# Fitting a minibinder to ribosomal protein uS5

Let's begin with an arginine. It sits on a strand of our target, small ribosomal subunit protein uS5 from Magnetococcus marinus, and offers a partner a positive charge, hydrogen-bond donors and a long stem to lean against.

Here is the target: MSQREKKNQEAVYESESEFIEKLVAIKRTAKVVKGGSRFNFSAIVVVGDGKGSVGYGLGKAKEVPEAIRKATDQAQKQMIKVEIKDGRTIFHETIGRFGAGNVVLRPASAGTGIIAGGSMRPIFEAIGISDVLAKSTGTSNPHNLIKATFAALQNISPPKRVAAKRGLAAKNVRIRD

And here is our 94-residue starting minibinder: DDDDDSGPLYKEKVEEEGGFKNAEELLKYIKKHGYKEAAKEILKKVPDPALAVRLLLKVIGEHPGIDESKFENLINLLIEYYNEAKQEEYEKKQ

Backbone model:
């Protein structure tokens, strides 16, 4: 239940220990042009439980640690759950799009590792995928790539769920797909 | 690390800039030695990678004529070190 959030705020100042936390990017949100040194920072954070739950968040603040904390809090409130094949990879190839970002994810055999660009790799580490092939096209913007990757992950359906949803026998799903 | 017998003013400048006087000096170092060596030098003075990125971004932002993209690999490496530290914390508490 959620009572642990209250206890963690009071007992453990480093509450991030409940989730795997991965920082994806830190950027300035305003550029100093005419000699002023005033700017904010943005951070993109991915959190996960290593067991198929993962979320991302964006935080903005005048200080980097504050931006990271805000992003982490947002990520924990926005988690999706994805079924992981054999505790290590995805069930099937999937595609995700967001803005100019296009991401293709493919299952990989044991021992392959995470073959992914820098902005996508933290997602797989946090969700608990150890073997996957990921390719991105269209943009290098970390935020769009993360959103596209999450879209791809949400399209994953295990064979049993697909068969049950359509009322088909499970063994016939592959013939039609 | 602030308790050594070095002069306070020198240590403040080194810690604030991560061992470099300005963004131009850091760029010259990256060009000569590579961003991995630059990350090592910065972390000697600012061992926390998140604070190192904070300081680096402020130094870059205070230099209006500098090409910020030339620091991207260094920033990404520091982020990678931050994530390694956070992963170790997570694993110890499992």
């Amino acid at each position: 239940m959620s009572q642990r959030e209250k206890k963690n705020q009071e007992a453990v100042y480093e509450s991030e220990s409940e989730f795997i936390e991965k920082l994806v990017a830190i950027k300035r949100t305003a550029k100093v042009v005419k000699g002023g040194s005033r700017f904010n920072f943005s951070a993109i954070v991915v959190v996960g439980d290593g067991k198929g739950s993962v979320g991302y968040g964006l935080g903005k603040a005048k200080e980097v640690p504050e931006a990271i904390r805000k992003a982490t809090d947002q990520a924990q409130k926005q988690m999706i759950k994805v079924e992981i094949k054999d505790g290590r990879t995805i069930f099937h190839e999937t595609i995700g799009r967001f803005g100019a970002g296009n991401v293709v994810l493919r299952p990989a055999s044991a021992g392959t590792g995470i073959i992914a660009g820098g902005s996508m790799r933290p997602i797989f580490e946090a969700i608990g995928i150890s073997d996957v092939l990921a390719k991105s096209t269209g943009t290098s913007n970390p935020h769009n790539l993360i959103k596209a990757t999450f879209a791809a992950l949400q399209n994953i359906s295990p064979p049993k769920r697909v068969a049950a949803k359509r009322g088909l026998a499970a063994k016939n799903v592959r013939i039609r797909d | 690390d602030d308790d050594d017998d070095s002069g306070p003013l020198y240590k403040e400048k080194v810690e604030e800039e991560g061992g470099f006087k300005n963004a131009e000096e850091l760029l010259k170092y990256i060009k000569k030695h590579g961003y991995k060596e630059a990350a090592k030098e910065i972390l000697k003075k600012v061992p926390d990678p998140a604070l190192a990125v904070r300081l680096l971004l402020k130094v870059i932002g205070e230099h209006p004529g500098i090409d910020e993209s030339k620091f991207e690999n260094l920033i990404n490496l520091l982020i990678e070190y931050y994530n390694e530290a956070k992963q170790e914390e997570y694993e110890k508490k499992q």

Every structure here, and every verdict on binding, is computed rather than measured.

That arginine, target R28, starts out paired with binder E68. The binder's fourth helix lays V53, R54 and L57 across target I26, F41, E63 and V64, while its fifth runs past target L23, K22 and E21. Each mutant carries replacements in the binder and faces the running best, initially this starting design.

## 1. Mutant L57M/G61L/K86R

Where L57M/G61L/K86R is made, predicted affinity slips. In binder helix 4, M57 trades target I26 for R28, and L61 adds bulk against target R28 and F39. In helix 5, R86 keeps the salt bridge to target E21. The binder shifts, and its Q87 loses a hydrogen bond to target K22. New salt bridges from the binder's acidic tail apparently cannot compensate, so we keep the start.

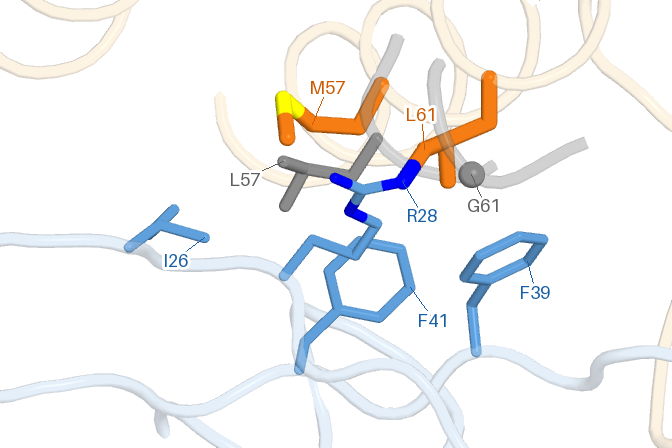
L57M/G61L appears with old side chains in gray, new ones in orange, and target I26, R28, F39 and F41 in blue. Here and below, any dashes link polar atoms that lie close in one sampled model; only those that persist from model to model count as bonds in the text.

## 2. Mutant L57I/E68W/Y82V

Set against the running best, L57I/E68W/Y82V matches it in the prediction. Binder I57 adds target V64 to its contacts, and W68 exchanges a salt bridge for packing against target K27, R28 and F41. But the small V82 no longer reaches target L23. Gains and losses may cancel in the shifted pose, and we adopt nothing.

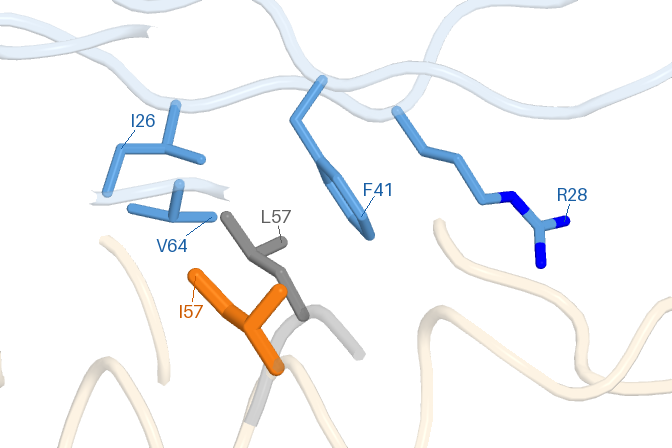
L57I is shown with target I26, R28, F41 and V64.

## 3. Mutant E68D

The binder with E68D is a predicted hit comparable to the running best. The shorter acid in helix 5 still pairs with target R28, suggesting that either length serves. We stay with the start.

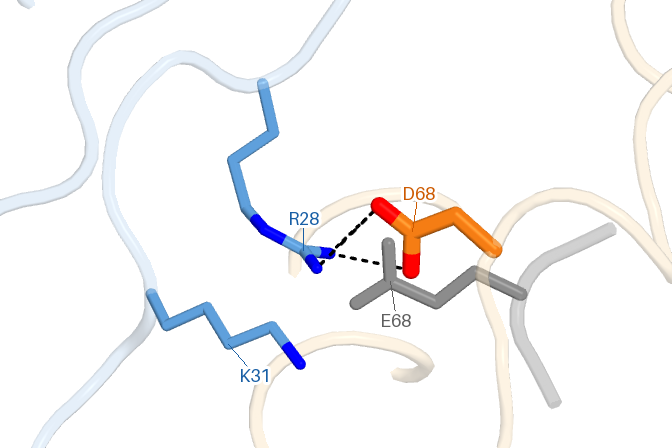
E68D is shown with target R28 and K31.

## 4. Mutant I79L/Y82K/K86H/K93H

With I79L/Y82K/K86H/K93H, computed binding comes out far weaker than for the running best. All of these lie in helix 5, and the binder docks differently. Its positions 79 and 82 leave target L23, K82 takes over the bridge to target E21, and H93 loses target S17. Giving up the nonpolar packing is a plausible cause, though no replacement is tested alone. We discard the set.

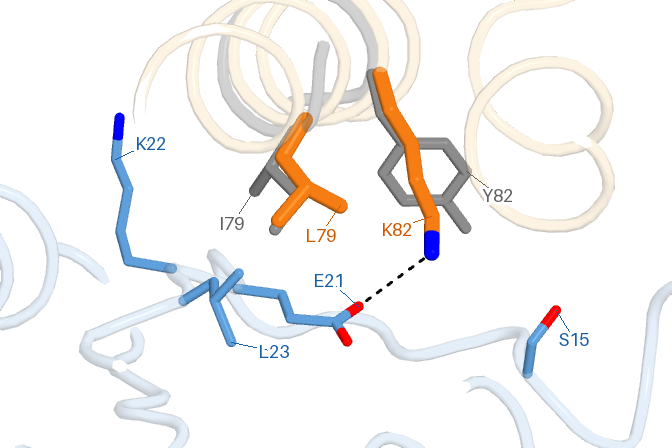
I79L/Y82K appears with target S15, E21, K22 and L23, the old binder laid onto the new pose.

## 5. Mutant E62D

Where E62D is made, modelled affinity climbs. The glutamate in helix 4 has no lasting contact, and the aspartate only grazes target R28. As the binder shifts, its Y82 meets target I68 and its E68 releases target R28. These contacts don't readily explain the gain, but this becomes the running best.

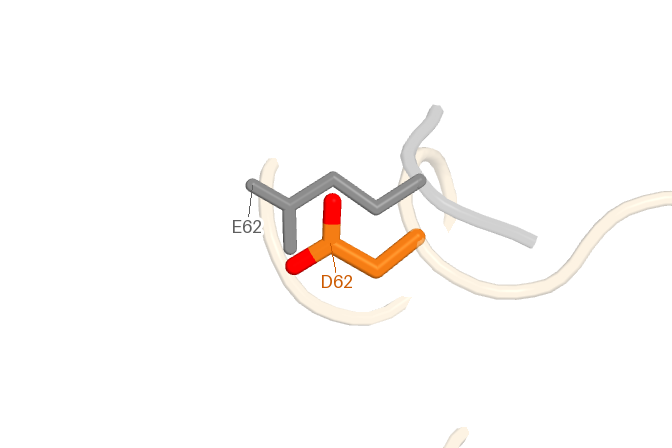
E62D is shown with the old binder laid onto the new pose.

## 6. Mutant S6E/E16F/V53F

In predicted standing, S6E/E16F/V53F draws level with the running best. Binder loop residue E6 gains salt bridges to target R38 and K62, while F16, in helix 1, stays off the interface. Binder F53 spreads from target I26 onto L23 and V64, but binder R54 loses its own hold on that valine. Extra contacts need not improve a design, and we leave these behind.

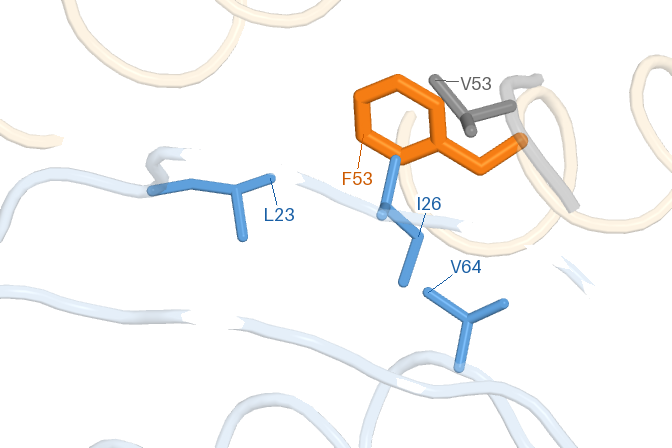
V53F is shown with target L23, I26 and V64.

## 7. Mutant S6Y/L57F/N83W

The binder with S6Y/L57F/N83W is predicted to be a far weaker hit than the running best. It cannot be placed reliably, so we have no new contacts to read. Binder N83 normally hydrogen-bonds to the backbone of target L23, and tryptophan may be too bulky there, although the other replacements could contribute. We keep none.

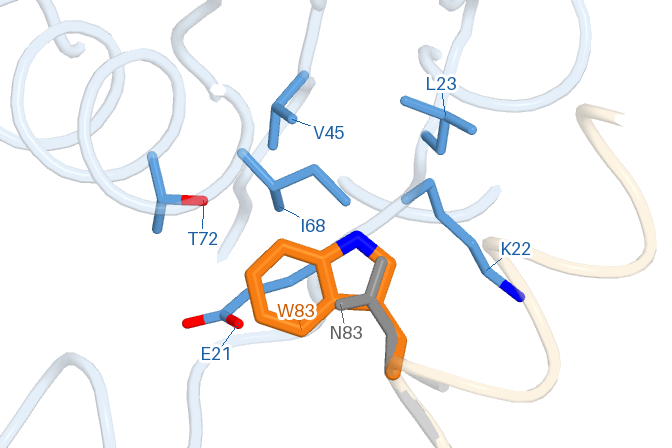
N83W appears with target E21, K22, L23, V45, I68 and T72, the old binder overlaid on the new pose.

## 8. Mutant L51K/L57M/Y81K

With L51K/L57M/Y81K, modelled binding comes out weaker than for the running best. Neither lysine engages the target, and binder M57 again leaves target I26, now for K27 and R28. The pose shifts, and binder R54 loses target F41 and E63. Helix 4 may be less well seated, and the running best stands.

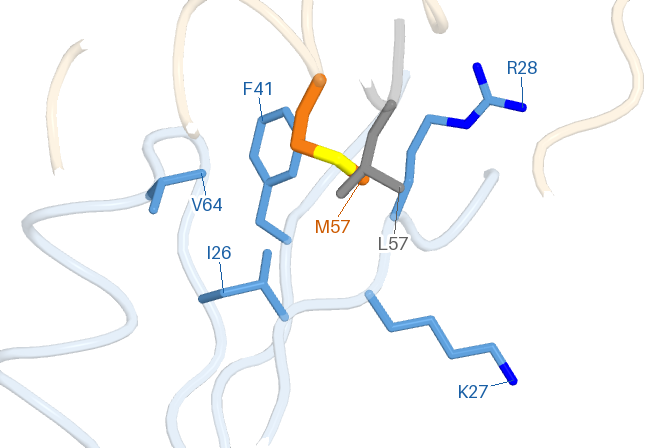
L57M is shown with target I26, K27, R28, F41 and V64.

## 9. Mutant S6D/Y10S/L57Y

Where S6D/Y10S/L57Y is made, expected affinity climbs. Binder D6 and S10 make no lasting contact, while Y57 rests against target R28 and F41. In the shifted pose, binder positions 57 and 61 form backbone hydrogen bonds with that arginine, and binder E68 regains its bridge to it. This network may explain the gain, though we cannot credit tyrosine alone. We carry the whole set forward.

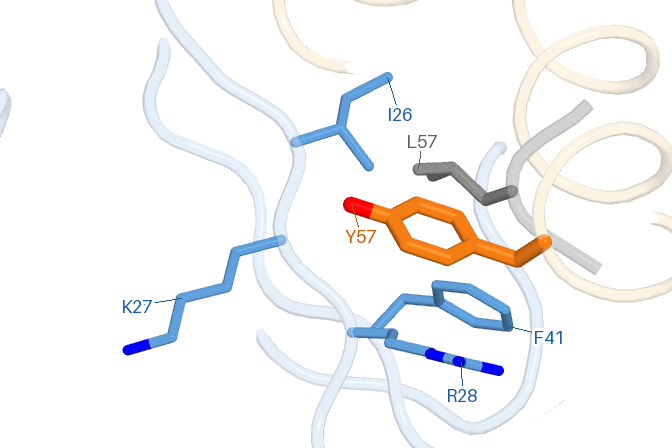
L57Y is shown with target I26, K27, R28 and F41.

## 10. Mutant R54E

Set against the running best, R54E slightly outperforms it in the prediction. Reversing this charge in helix 4 sacrifices the salt bridge to target E63. Yet glutamate lies against target F41, E63 and V64 and hydrogen-bonds to the valine's backbone, while binder Y57 gains a bond to the backbone of target I26. Satisfying backbone groups may outweigh the lost charge pair. We keep E54.

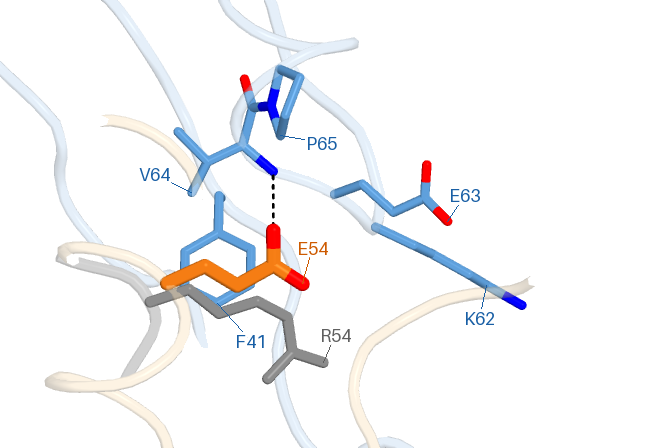
R54E is shown with target F41, K62, E63, V64 and P65.

## 11. Mutant E17L/V53L/K58N

The binder with E17L/V53L/K58N is a computed hit on a par with the running best. Binder L17 stays off the interface, and L53 only brushes target I26, where valine packs. Binder N58 and D62 engage target R28 as binder E68 lets go, which looks like an even exchange. Nothing is carried forward.

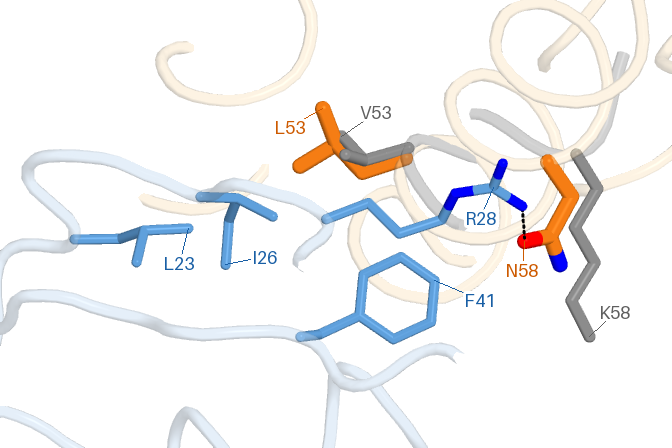
V53L/K58N appears with target L23, I26, R28 and F41, the old binder laid onto the new pose.

## 12. Mutant N83M

With N83M, predicted binding comes out far weaker than for the running best. Methionine still lies against target K22 and L23, but its side chain cannot supply asparagine's hydrogen bond to the leucine's backbone. The binder shifts, and its K86 loses the bridge to target E21. Since this replacement comes alone, we can infer that the amide helps hold helix 5 in register. Asparagine stays.

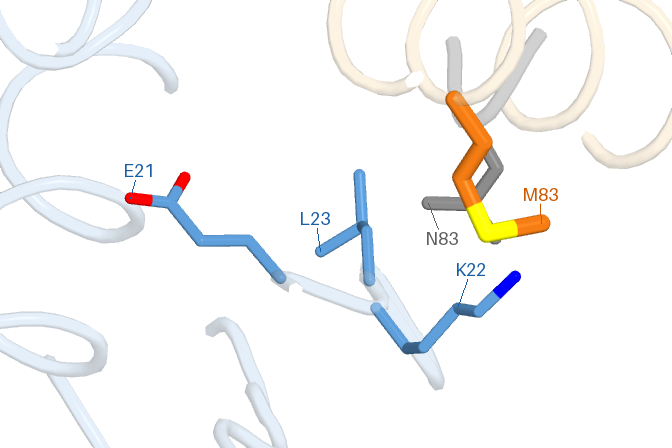
N83M is shown with target E21, K22 and L23.

## 13. Mutant E54R/Y57F/G61S/E68D

Where E54R/Y57F/G61S/E68D is made, computed affinity slips. Binder R54 recovers the bridge to target E63 but forfeits the backbone bond to target V64. Binder F57, lacking a hydroxyl, loses the bond to target I26. Meanwhile S61 meets target F39, and D68 still pairs with target R28. The lost hydrogen bonds are plausible culprits, and we drop the set.

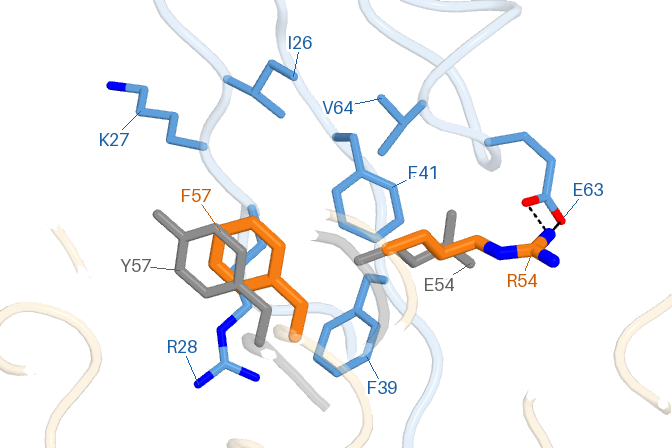
E54R/Y57F is shown with target I26, K27, R28, F39, F41, E63 and V64.

## 14. Mutant G61V

In modelled standing, G61V matches the running best. Glycine in helix 4 scarcely reaches the target, whereas valine nestles against target R28, V32 and F39. There seems to be room for a side chain but little reward, so glycine remains.

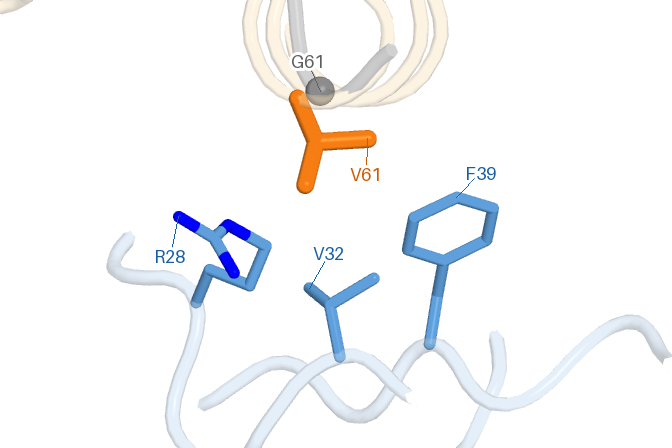
G61V is shown with target R28, V32 and F39.

## 15. Mutant D1G/V53L/Y57L/K58N

The binder with D1G/V53L/Y57L/K58N is predicted to be a stronger hit than the running best. Binder G1 has no lasting contact. Position 57 gives up tyrosine's hydrogen bond, but in the shifted pose both leucines press on target I26. Binder N58 hydrogen-bonds to target R28, and binder D62 takes over the salt bridge from E68. V53L/K58N only tied in mutant 11, so the accompanying replacements appear to matter. This becomes the running best.

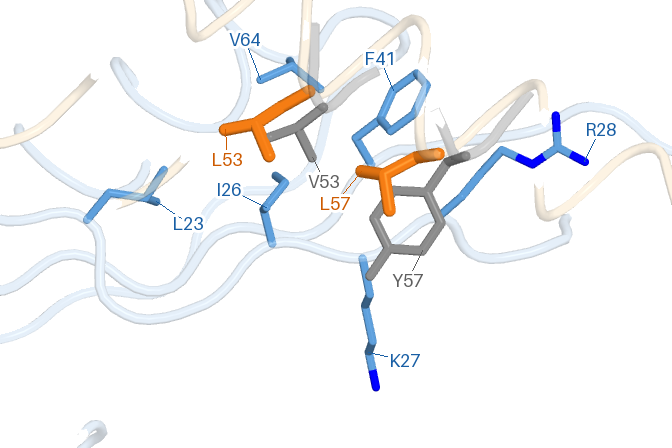
V53L/Y57L appears with target L23, I26, K27, R28, F41 and V64, the old binder overlaid on the new pose.

## 16. Mutant D48W

With D48W, expected binding comes out about equal to the running best. This previously unengaged loop position now reaches target N8 and V12, while binder Y82 loses its hydrogen bond to target E21. Those changes may offset each other, and we retain aspartate.

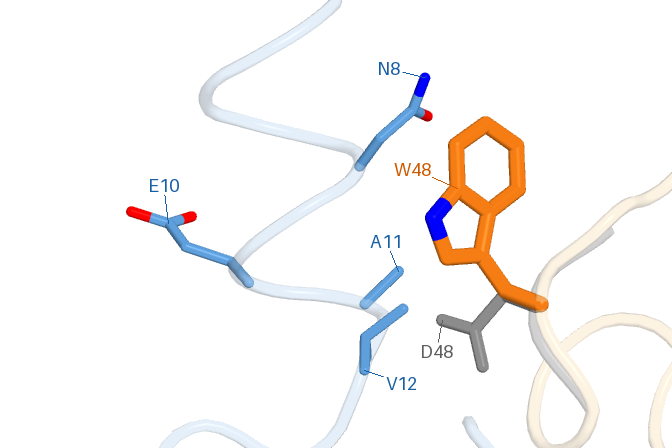
D48W is shown with target N8, E10, A11 and V12.

## 17. Mutant A50K/L57F/D62E/Q87E

Where A50K/L57F/D62E/Q87E is made, predicted affinity slips. Binder F57 keeps leucine's partners, and E87 forms a salt bridge with target K22. However, binder K50 brings like charge near target K7, and binder positions 58, 61 and 62 all lose their bonds to target R28, although E68 returns to it. Either change could hurt, and we pass on the set.

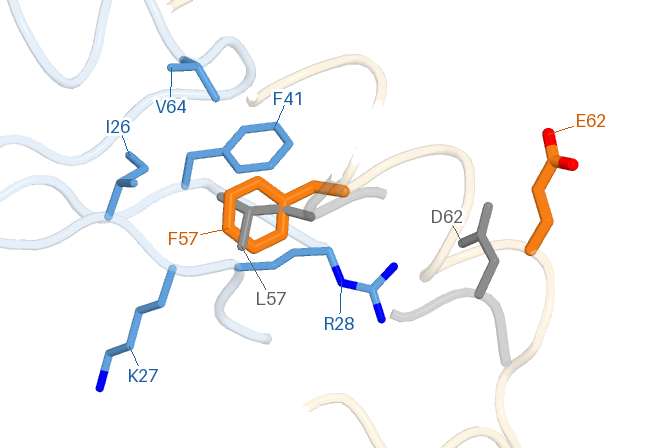
L57F/D62E is shown with target I26, K27, R28, F41 and V64.

## 18. Mutant Y82W

Set against the running best, Y82W matches it computationally. Tryptophan in helix 5 still covers target L23 and I68, and leans on target E21 where tyrosine makes a hydrogen bond. Either aromatic seems to serve, so we keep tyrosine.

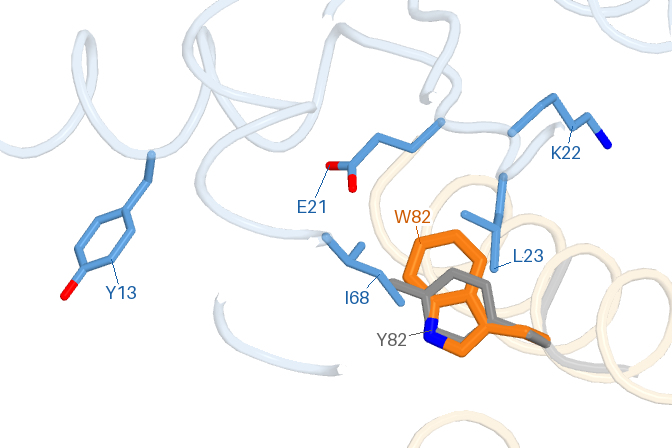
Y82W is shown with target Y13, E21, K22, L23 and I68.

## What this target wants

Our overall best is mutant 15: GDDDDDGPLSKEKVEEEGGFKNAEELLKYIKKHGYKEAAKEILKKVPDPALALELLLNVIGDHPGIDESKFENLINLLIEYYNEAKQEEYEKKQ

It differs from the start by D1G/S6D/Y10S/V53L/R54E/K58N/E62D and is predicted to bind far better, with a confidently modelled interface.

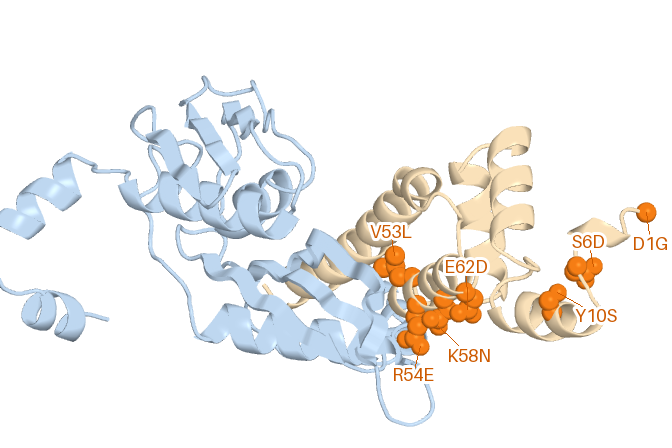
The final complex shows the target in pale blue and the binder in pale orange, with side chains that differ from the start as orange spheres.

Along binder helix 4, the predictions favor nonpolar side chains at 53 and 57, leucines in our best design, over the patch formed by target I26 and F41. They slightly prefer glutamate to arginine at 54, where it reaches the backbone of target V64. Around target R28, they favor a polar set: binder N58, the backbone of G61 and the short acid D62.

Along helix 5, they favor nonpolar I79 and an aromatic at 82 over target L23, and most clearly asparagine at 83, bonded to that leucine's backbone. Binder K86 and Q87 answer target E21 and K22, while binder Y90 covers target E18, F19 and I20.

The predictions argue against exchanging binder N83 for a greasy side chain and, less firmly, against stripping the packing from target L23. Methionine or phenylalanine at binder position 57 appears only in losing mutants, though always alongside other replacements, so treat those with caution too.